Side-chain swaps in a minibinder against 3-oxoacyl-ACP reductase

The target was a bacterial 3-oxoacyl-ACP reductase.

Target sequence: MLTGKNVLITGSNRGIGKAFVEAFAKQQCNIWACARKHSEEFETQMAEIASQNGVWIRPVYFELTDSEEMKAAIKQVLKSGENIDVLINNAGIAHGGLFSMTRMQTIREVFDINVFAPMELTQLILRKMMRQKSGSIINMSSVAALNVRAGNSAYGTSKAAVKAWTAVLGAETAQYGIRVNAIAPSLTDTDMGRAVQENAGENRLLPSAMGRMAKAEEIANVAVFLASDEASFVNGETIVVNGGGDCD

Starting binder sequence: MQEYTLEEAQLNAPIVEEFFLEHPGEFGDEEKYKRALKHFLVVKKGAENGELDQEAVDDFLDAQDDFMKDMR

All structures and binding effects described here are computed estimates that would need testing by experiment.

1. Swapping the binder's Leu61 to Glu and Asp62 to Val brought a large predicted loss in binding. In the starting design, both helix 3 residues had met the target's Arg103, Leu61 through packing and a backbone hydrogen bond, Asp62 through a salt bridge. The candidate could not be placed reliably, and the acid added next door evidently did not compensate.

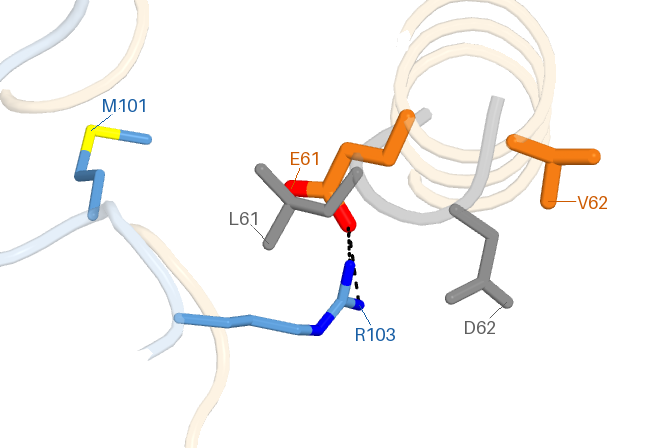
Leu61 to Glu and Asp62 to Val near the target's Met101 and Arg103, with old side chains gray, new ones orange and target residues blue. The close-ups each come from a single predicted structure, whose polar contacts are dashed; the text follows the consensus of the predictions, so the two can differ.

2. A candidate carrying Glu8 to Met and Ile15 to Ala, both in helix 1, was predicted to bind far worse than the best design so far. Glu8 had hydrogen-bonded to the target's Ser100, while Ile15 had rested against its Gly97, Leu98, Ala150 and Gly151. No dependable pose emerged, perhaps because methionine made a poor hydrogen-bond partner and alanine left a gap.

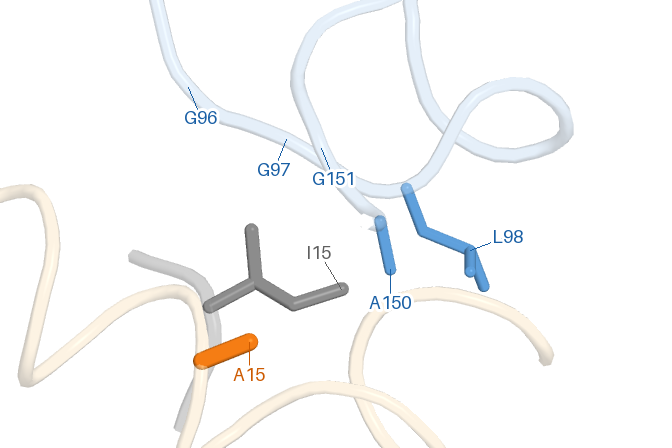
Ile15 to Ala, laid onto the earlier pose beside the target's Gly97, Leu98, Ala150 and Gly151.

3. With Gln2 to Phe and Ala9 to His, the best design so far was expected to remain the better binder. Gln2 had only grazed the target's Ser100, and Phe2 found no lasting partner; His9, like alanine, merely brushed the target's Met101. The binder's Ile15 and Met68 lost some packing, which these peripheral swaps did not readily explain.

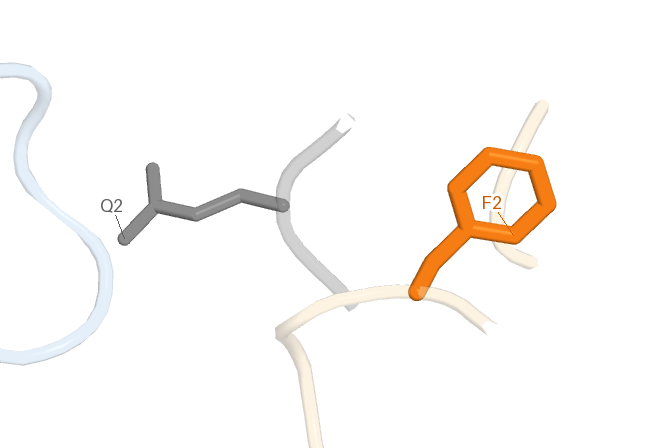
Gln2 to Phe, with the old binder laid onto the new pose and no target residue close enough to draw.

4. The predicted outcome of Phe19 to His and Asp70 to Gln was weaker binding. His19 kept phenylalanine's place against the target's Ala94, His95 and Gly96, adding a hydrogen bond to the Gly96 backbone. Neutral Gln70, however, gave up the salt bridge to the target's Arg36, and the binder's Met71 left target Ile93. These losses may have outweighed the new bond.

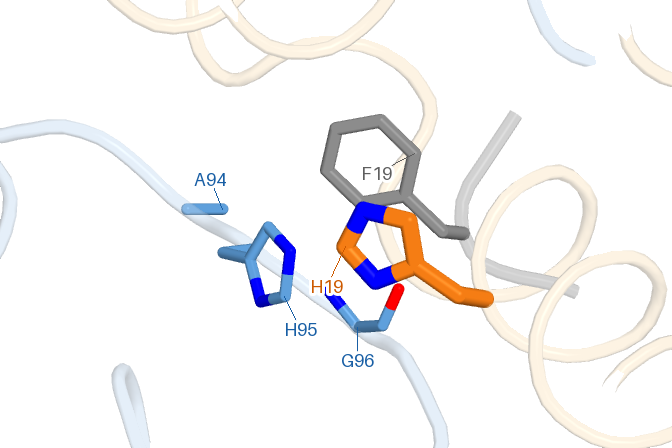
Phe19 to His beside the target's Ala94, His95 and Gly96.

5. Carrying Leu61 to Glu and Met71 to Tyr, the binder fell far below the best design so far in predicted binding. Met71 had lain against the target's Ile93 and Ala94, where a rigid ring might fit poorly. The new pose was too uncertain to read, as in the earlier Glu61 candidate, so tyrosine could not be singled out.

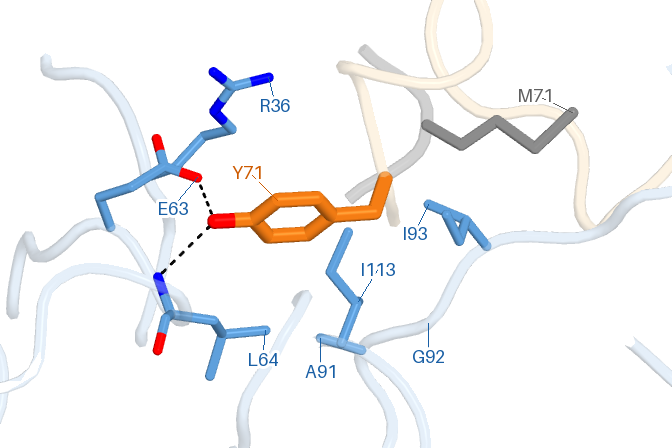
Met71 to Tyr near the target's Arg36, Glu63, Ile93 and Ile113.

6. With Ala9 to Val and Pro24 to Gln, the best design so far was predicted to be surpassed. Valine's larger nonpolar side chain settled against the target's Met101, which alanine had scarcely reached. Gln24 exchanged proline's packing against target Met192 and Gly193 for hydrogen bonds to Asn199 and the Ala195 backbone. Either change could have helped, and both were carried forward.

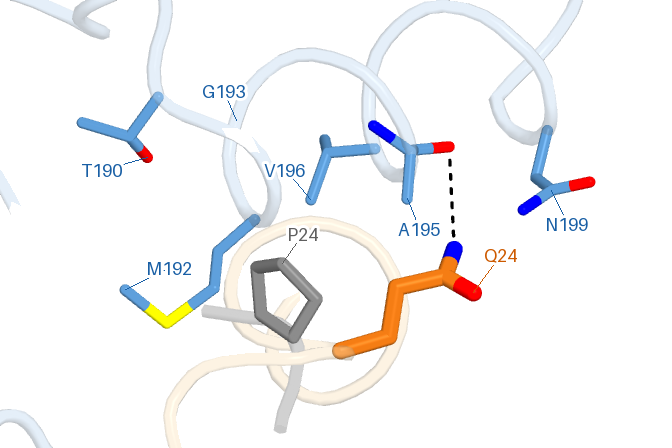
Pro24 to Gln among the target's Met192, Gly193, Ala195, Val196 and Asn199.

7. Swapping Glu26 to Gln and Leu61 to Ala caused a large drop in computed binding. Glu26 had leaned on the target's Met192, whereas Gln26 only skimmed nearby residues, including Arg14 and Thr190. Ala61 kept the backbone hydrogen bond to target Arg103 but lost leucine's packing. Both positions thus held the target more loosely, a plausible cause of the decline.

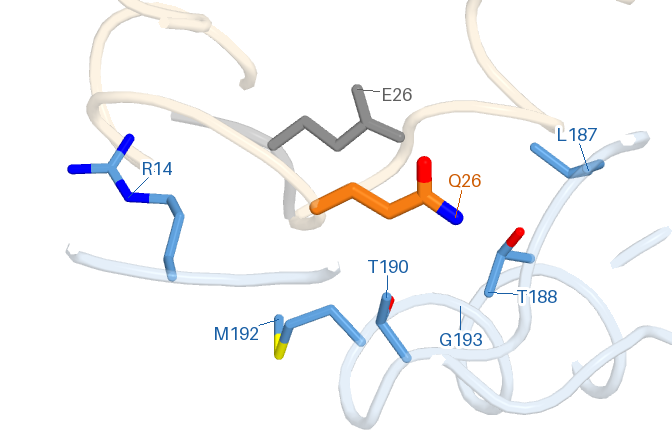
Glu26 to Gln near the target's Arg14, Leu187, Thr190 and Met192.

8. The candidate with Glu31 to Pro and Asp58 to His outperformed the best design so far in predicted binding. Neither new residue made a lasting target contact. Elsewhere, the binder's Phe27 gained packing and Glu30 a salt bridge with target Arg14, while Gln24 let go of target Ala195. Proline in helix 2 may have reshaped the preceding loop, though the benefit could not be assigned. Both swaps were kept.

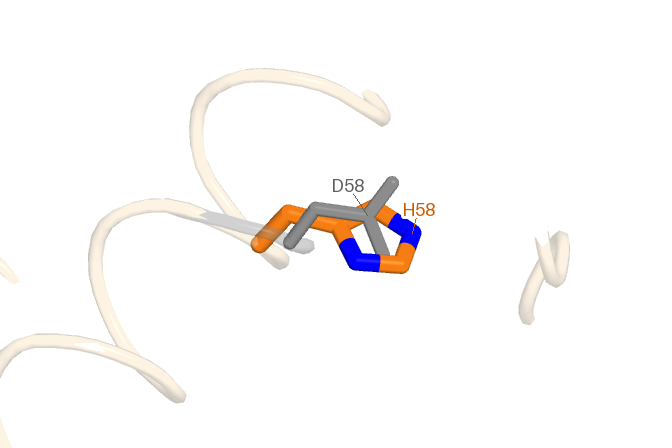
Asp58 to His, with no target residue close enough to draw.

9. Given Glu26 to Gln and Leu61 to Trp, the best design so far was expected to stay far ahead. Trp61 added packing against the target's Met101 and Arg103 and a hydrogen bond to the Met101 backbone. Gln26, however, lost glutamate's contact with target Arg14 and its hydrogen bond to Thr190, and the binder's Gln64 released target Gly96. The acid may have mattered beside the positive arginine.

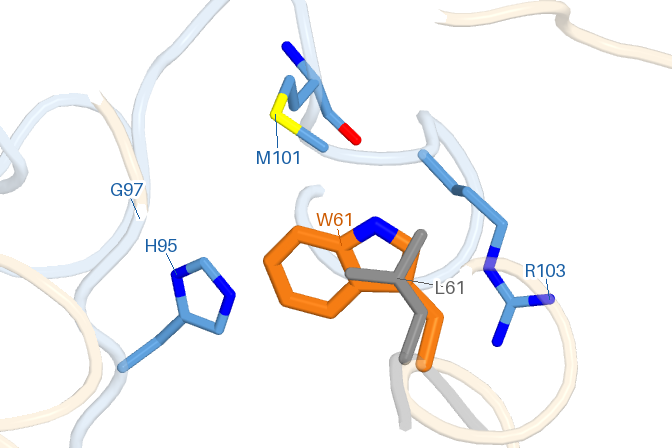
Leu61 to Trp beside the target's His95, Gly97, Met101 and Arg103.

10. Changing Leu11 to Phe and Gln64 to Leu lowered predicted binding. Phe11 met the target's Leu98 just as leucine had. Leu64, lacking an amide, could not reproduce the hydrogen bond to the target's Gly96 backbone, which made it the likelier cause.

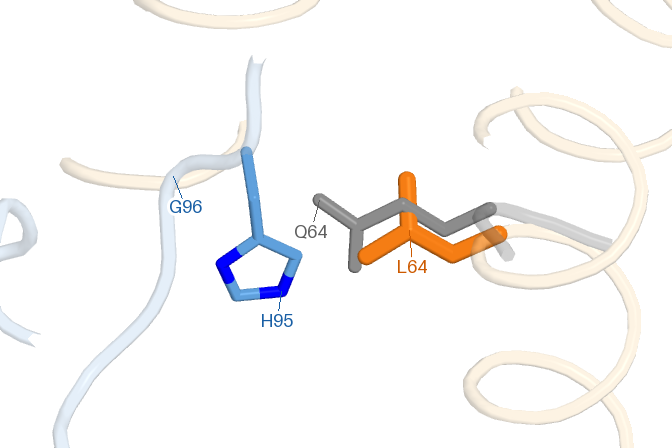
Gln64 to Leu near the target's His95 and Gly96.

11. A candidate bearing Val9 to Glu and Leu61 to Trp trailed the best design so far in modelled binding. Charged Glu9 largely gave up valine's contact with the target's nonpolar Met101. Trp61 reached that methionine, but the binder's Gln64 again lost its bond to target Gly96, suggesting that the bulky ring disturbed its neighbour. This milder loss also cast suspicion on Gln26 in the earlier tryptophan candidate.

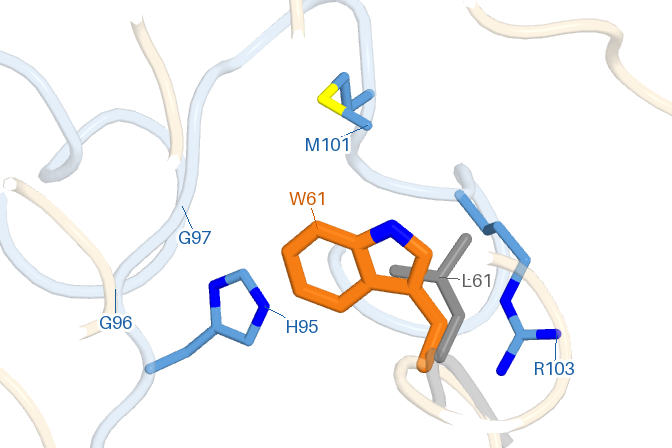
Leu61 to Trp near the target's Gly96, Met101 and Arg103.

12. Against His23 to Tyr and Gln64 to Met, the best design so far kept its predicted advantage. Tyr23 rested against the target's Ala94, which histidine had only brushed, but Met64 forfeited the hydrogen bond to target Gly96. As with leucine, a nonpolar side chain seemed ill-suited to this backbone partner.

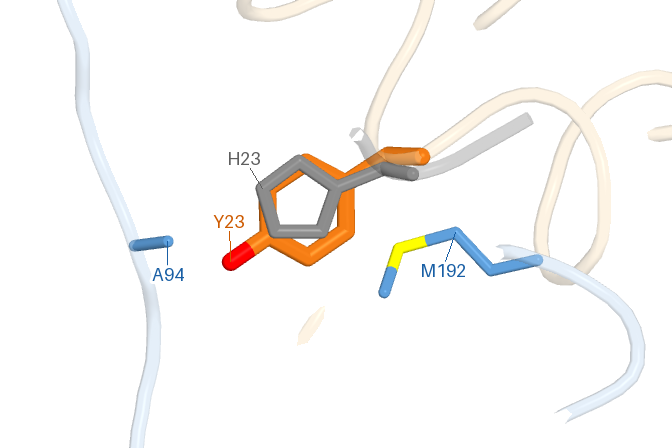
His23 to Tyr near the target's Ala94 and Met192.

13. The computed effect of Gln64 to Asp and Met71 to Glu was a large loss. Short, charged Asp64 could not donate a hydrogen bond to the target's Gly96. Glu71 formed a salt bridge with target Arg14 but abandoned Ile93 and Ala94, while the binder's Leu61 and Asp65 lost their bonds to target Arg103. The new charge pairing apparently could not repay these losses.

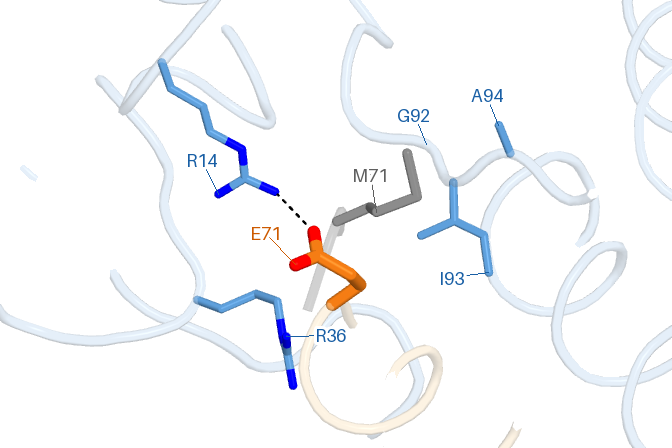
Met71 to Glu among the target's Arg14, Arg36, Ile93 and Ala94.

14. With Glu8 to Phe and Arg72 to Asn, the candidate was predicted to bind far less well than the best design so far. Glu8 had bonded to the target's Ser100. The terminal Arg72, despite the like charge of target Arg36, had paired with Glu63 and lain against Ile113. Neither replacement offered the same chemistry, and the binder's position became uncertain, leaving the blame unresolved.

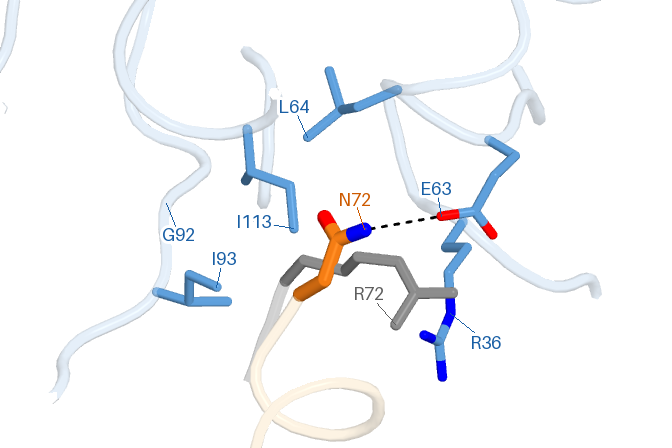
Arg72 to Asn near the target's Arg36, Glu63 and Ile113.

15. Introducing Gly25 to Asp and Met68 to Tyr left the best design so far well ahead, by a large predicted margin. Asp25 brought negative charge close to the target's Asp191. Tyr68 retained target His95 and bonded to the Gly96 backbone, but lost methionine's contacts with Ile93, Thr106, Glu109 and Val110. Repulsion and a poorly fitting ring could each have contributed.

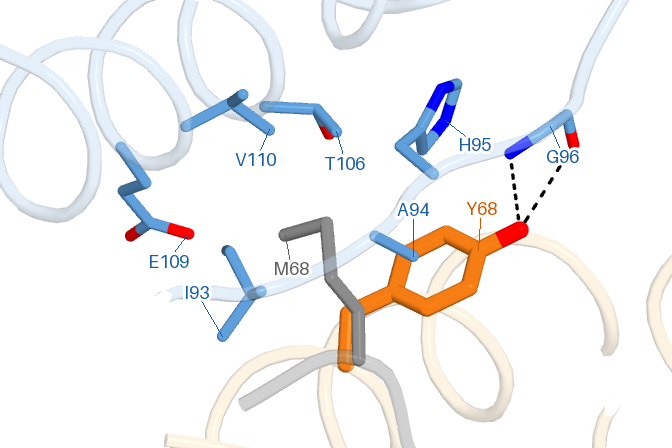
Met68 to Tyr among the target's Ile93, His95, Gly96, Thr106, Glu109 and Val110.

16. Swapping Phe27 to Asp and Met71 to Val weakened predicted binding. Asp27 replaced ring packing against the target's Arg14 with a salt bridge, but the binder's Glu30 lost its own bridge there, suggesting little net gain. Val71 no longer reached target Ile93 and Ala94, probably because it was shorter than methionine.

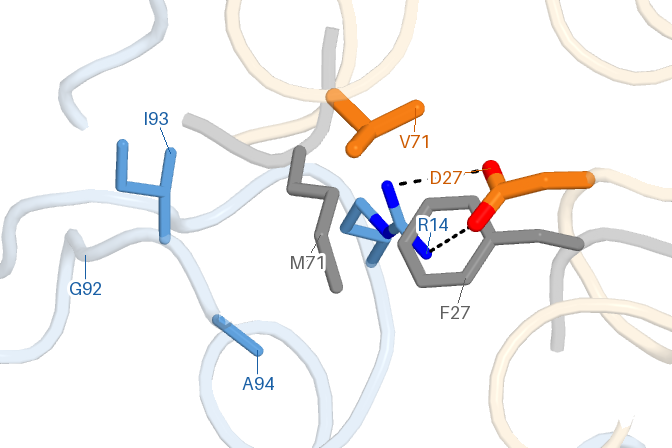
Met71 to Val and Phe27 to Asp near the target's Arg14, Ile93 and Ala94.

17. The candidate carrying Glu30 to Thr and Met68 to Gln roughly matched the best design so far in predicted binding, and was not kept. Thr30 lost the salt bridge to the target's Arg14. Gln68 hydrogen-bonded to target His95 but shed methionine's wider packing. New contacts, including the binder's Arg72 with target Ile93 and Glu109, may have compensated, so neither original residue appeared indispensable.

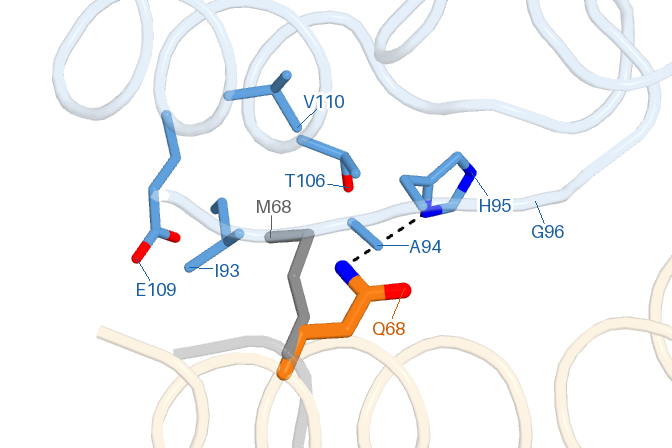
Met68 to Gln among the target's Ile93, His95, Thr106 and Val110.

18. With His23 to Gln and Lys69 to Met, the best design so far was outperformed in computed binding. Gln23, like histidine, only grazed the target's Ala94. Met69 kept lysine's packing against target Glu109 and extended it to Ile113. This added nonpolar contact was the likelier source of the gain, though it was not tested alone, and both swaps were retained.

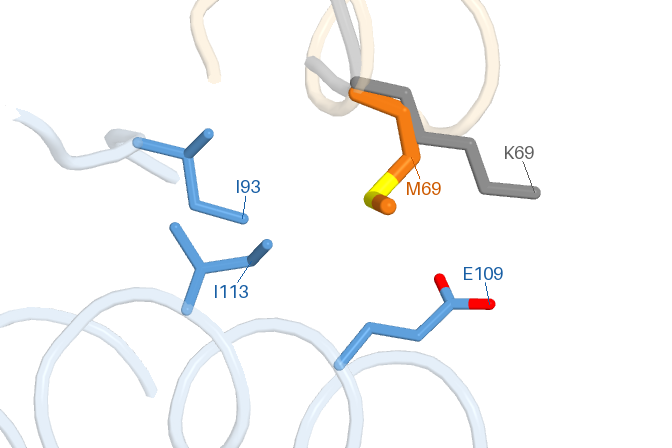
Lys69 to Met beside the target's Ile93, Glu109 and Ile113.

That candidate was the best overall, combining Ala9 to Val, His23 to Gln, Pro24 to Gln, Glu31 to Pro, Asp58 to His and Lys69 to Met. Its interface was modelled with confidence, and it was predicted to bind far better than the starting design.

Final binder sequence: MQEYTLEEVQLNAPIVEEFFLEQQGEFGDEPKYKRALKHFLVVKKGAENGELDQEAVHDFLDAQDDFMMDMR

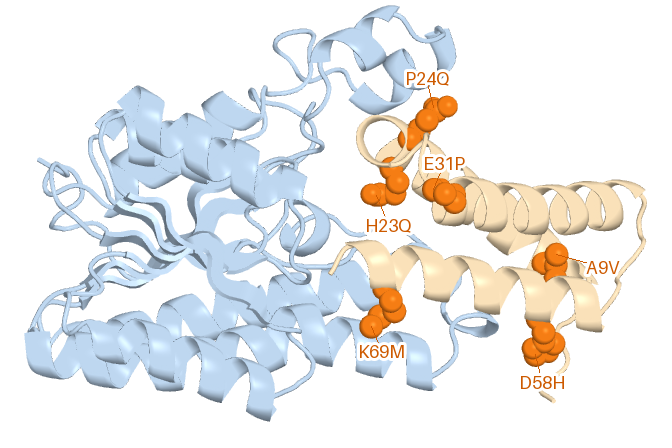
The final complex, with the target pale blue, the binder pale orange and side chains that differ from the start as orange spheres.

Although swaps always came in pairs, the predictions favored a consistent pattern. On helix 1, nonpolar Val9, Leu11, Ile15 and Phe19 covered the target's stretch from Ala94 to Met101, with Glu8 and Asn12 hydrogen-bonding to target Ser100 and the Leu98 backbone. On helix 3, they favored leucine at 61, an amide at 64 for the target's Gly96 backbone, and long, flexible side chains at 68, 69 and 71 against target Ile93, Ala94, Val110 and Ile113. Methionine served at all three, though glutamine was tolerated at 68.

Around this packing, the favored designs complemented the target's charges. The binder's Glu26, Phe27 and Glu30 met Arg14, Asp29 met Arg194, Asp62 and Asp65 met Arg103, Asp70 met Arg36, and Arg72 met Glu63. The predictions argued against removing the acid at binder position 8 or 26, shrinking Ile15 or Met71, replacing Gln64 with a nonpolar or acidic residue, placing bulky rings at 61, 68 or 71, and adding an acid beside the target's Asp191. A new contact seldom seemed worth the loss of an established one.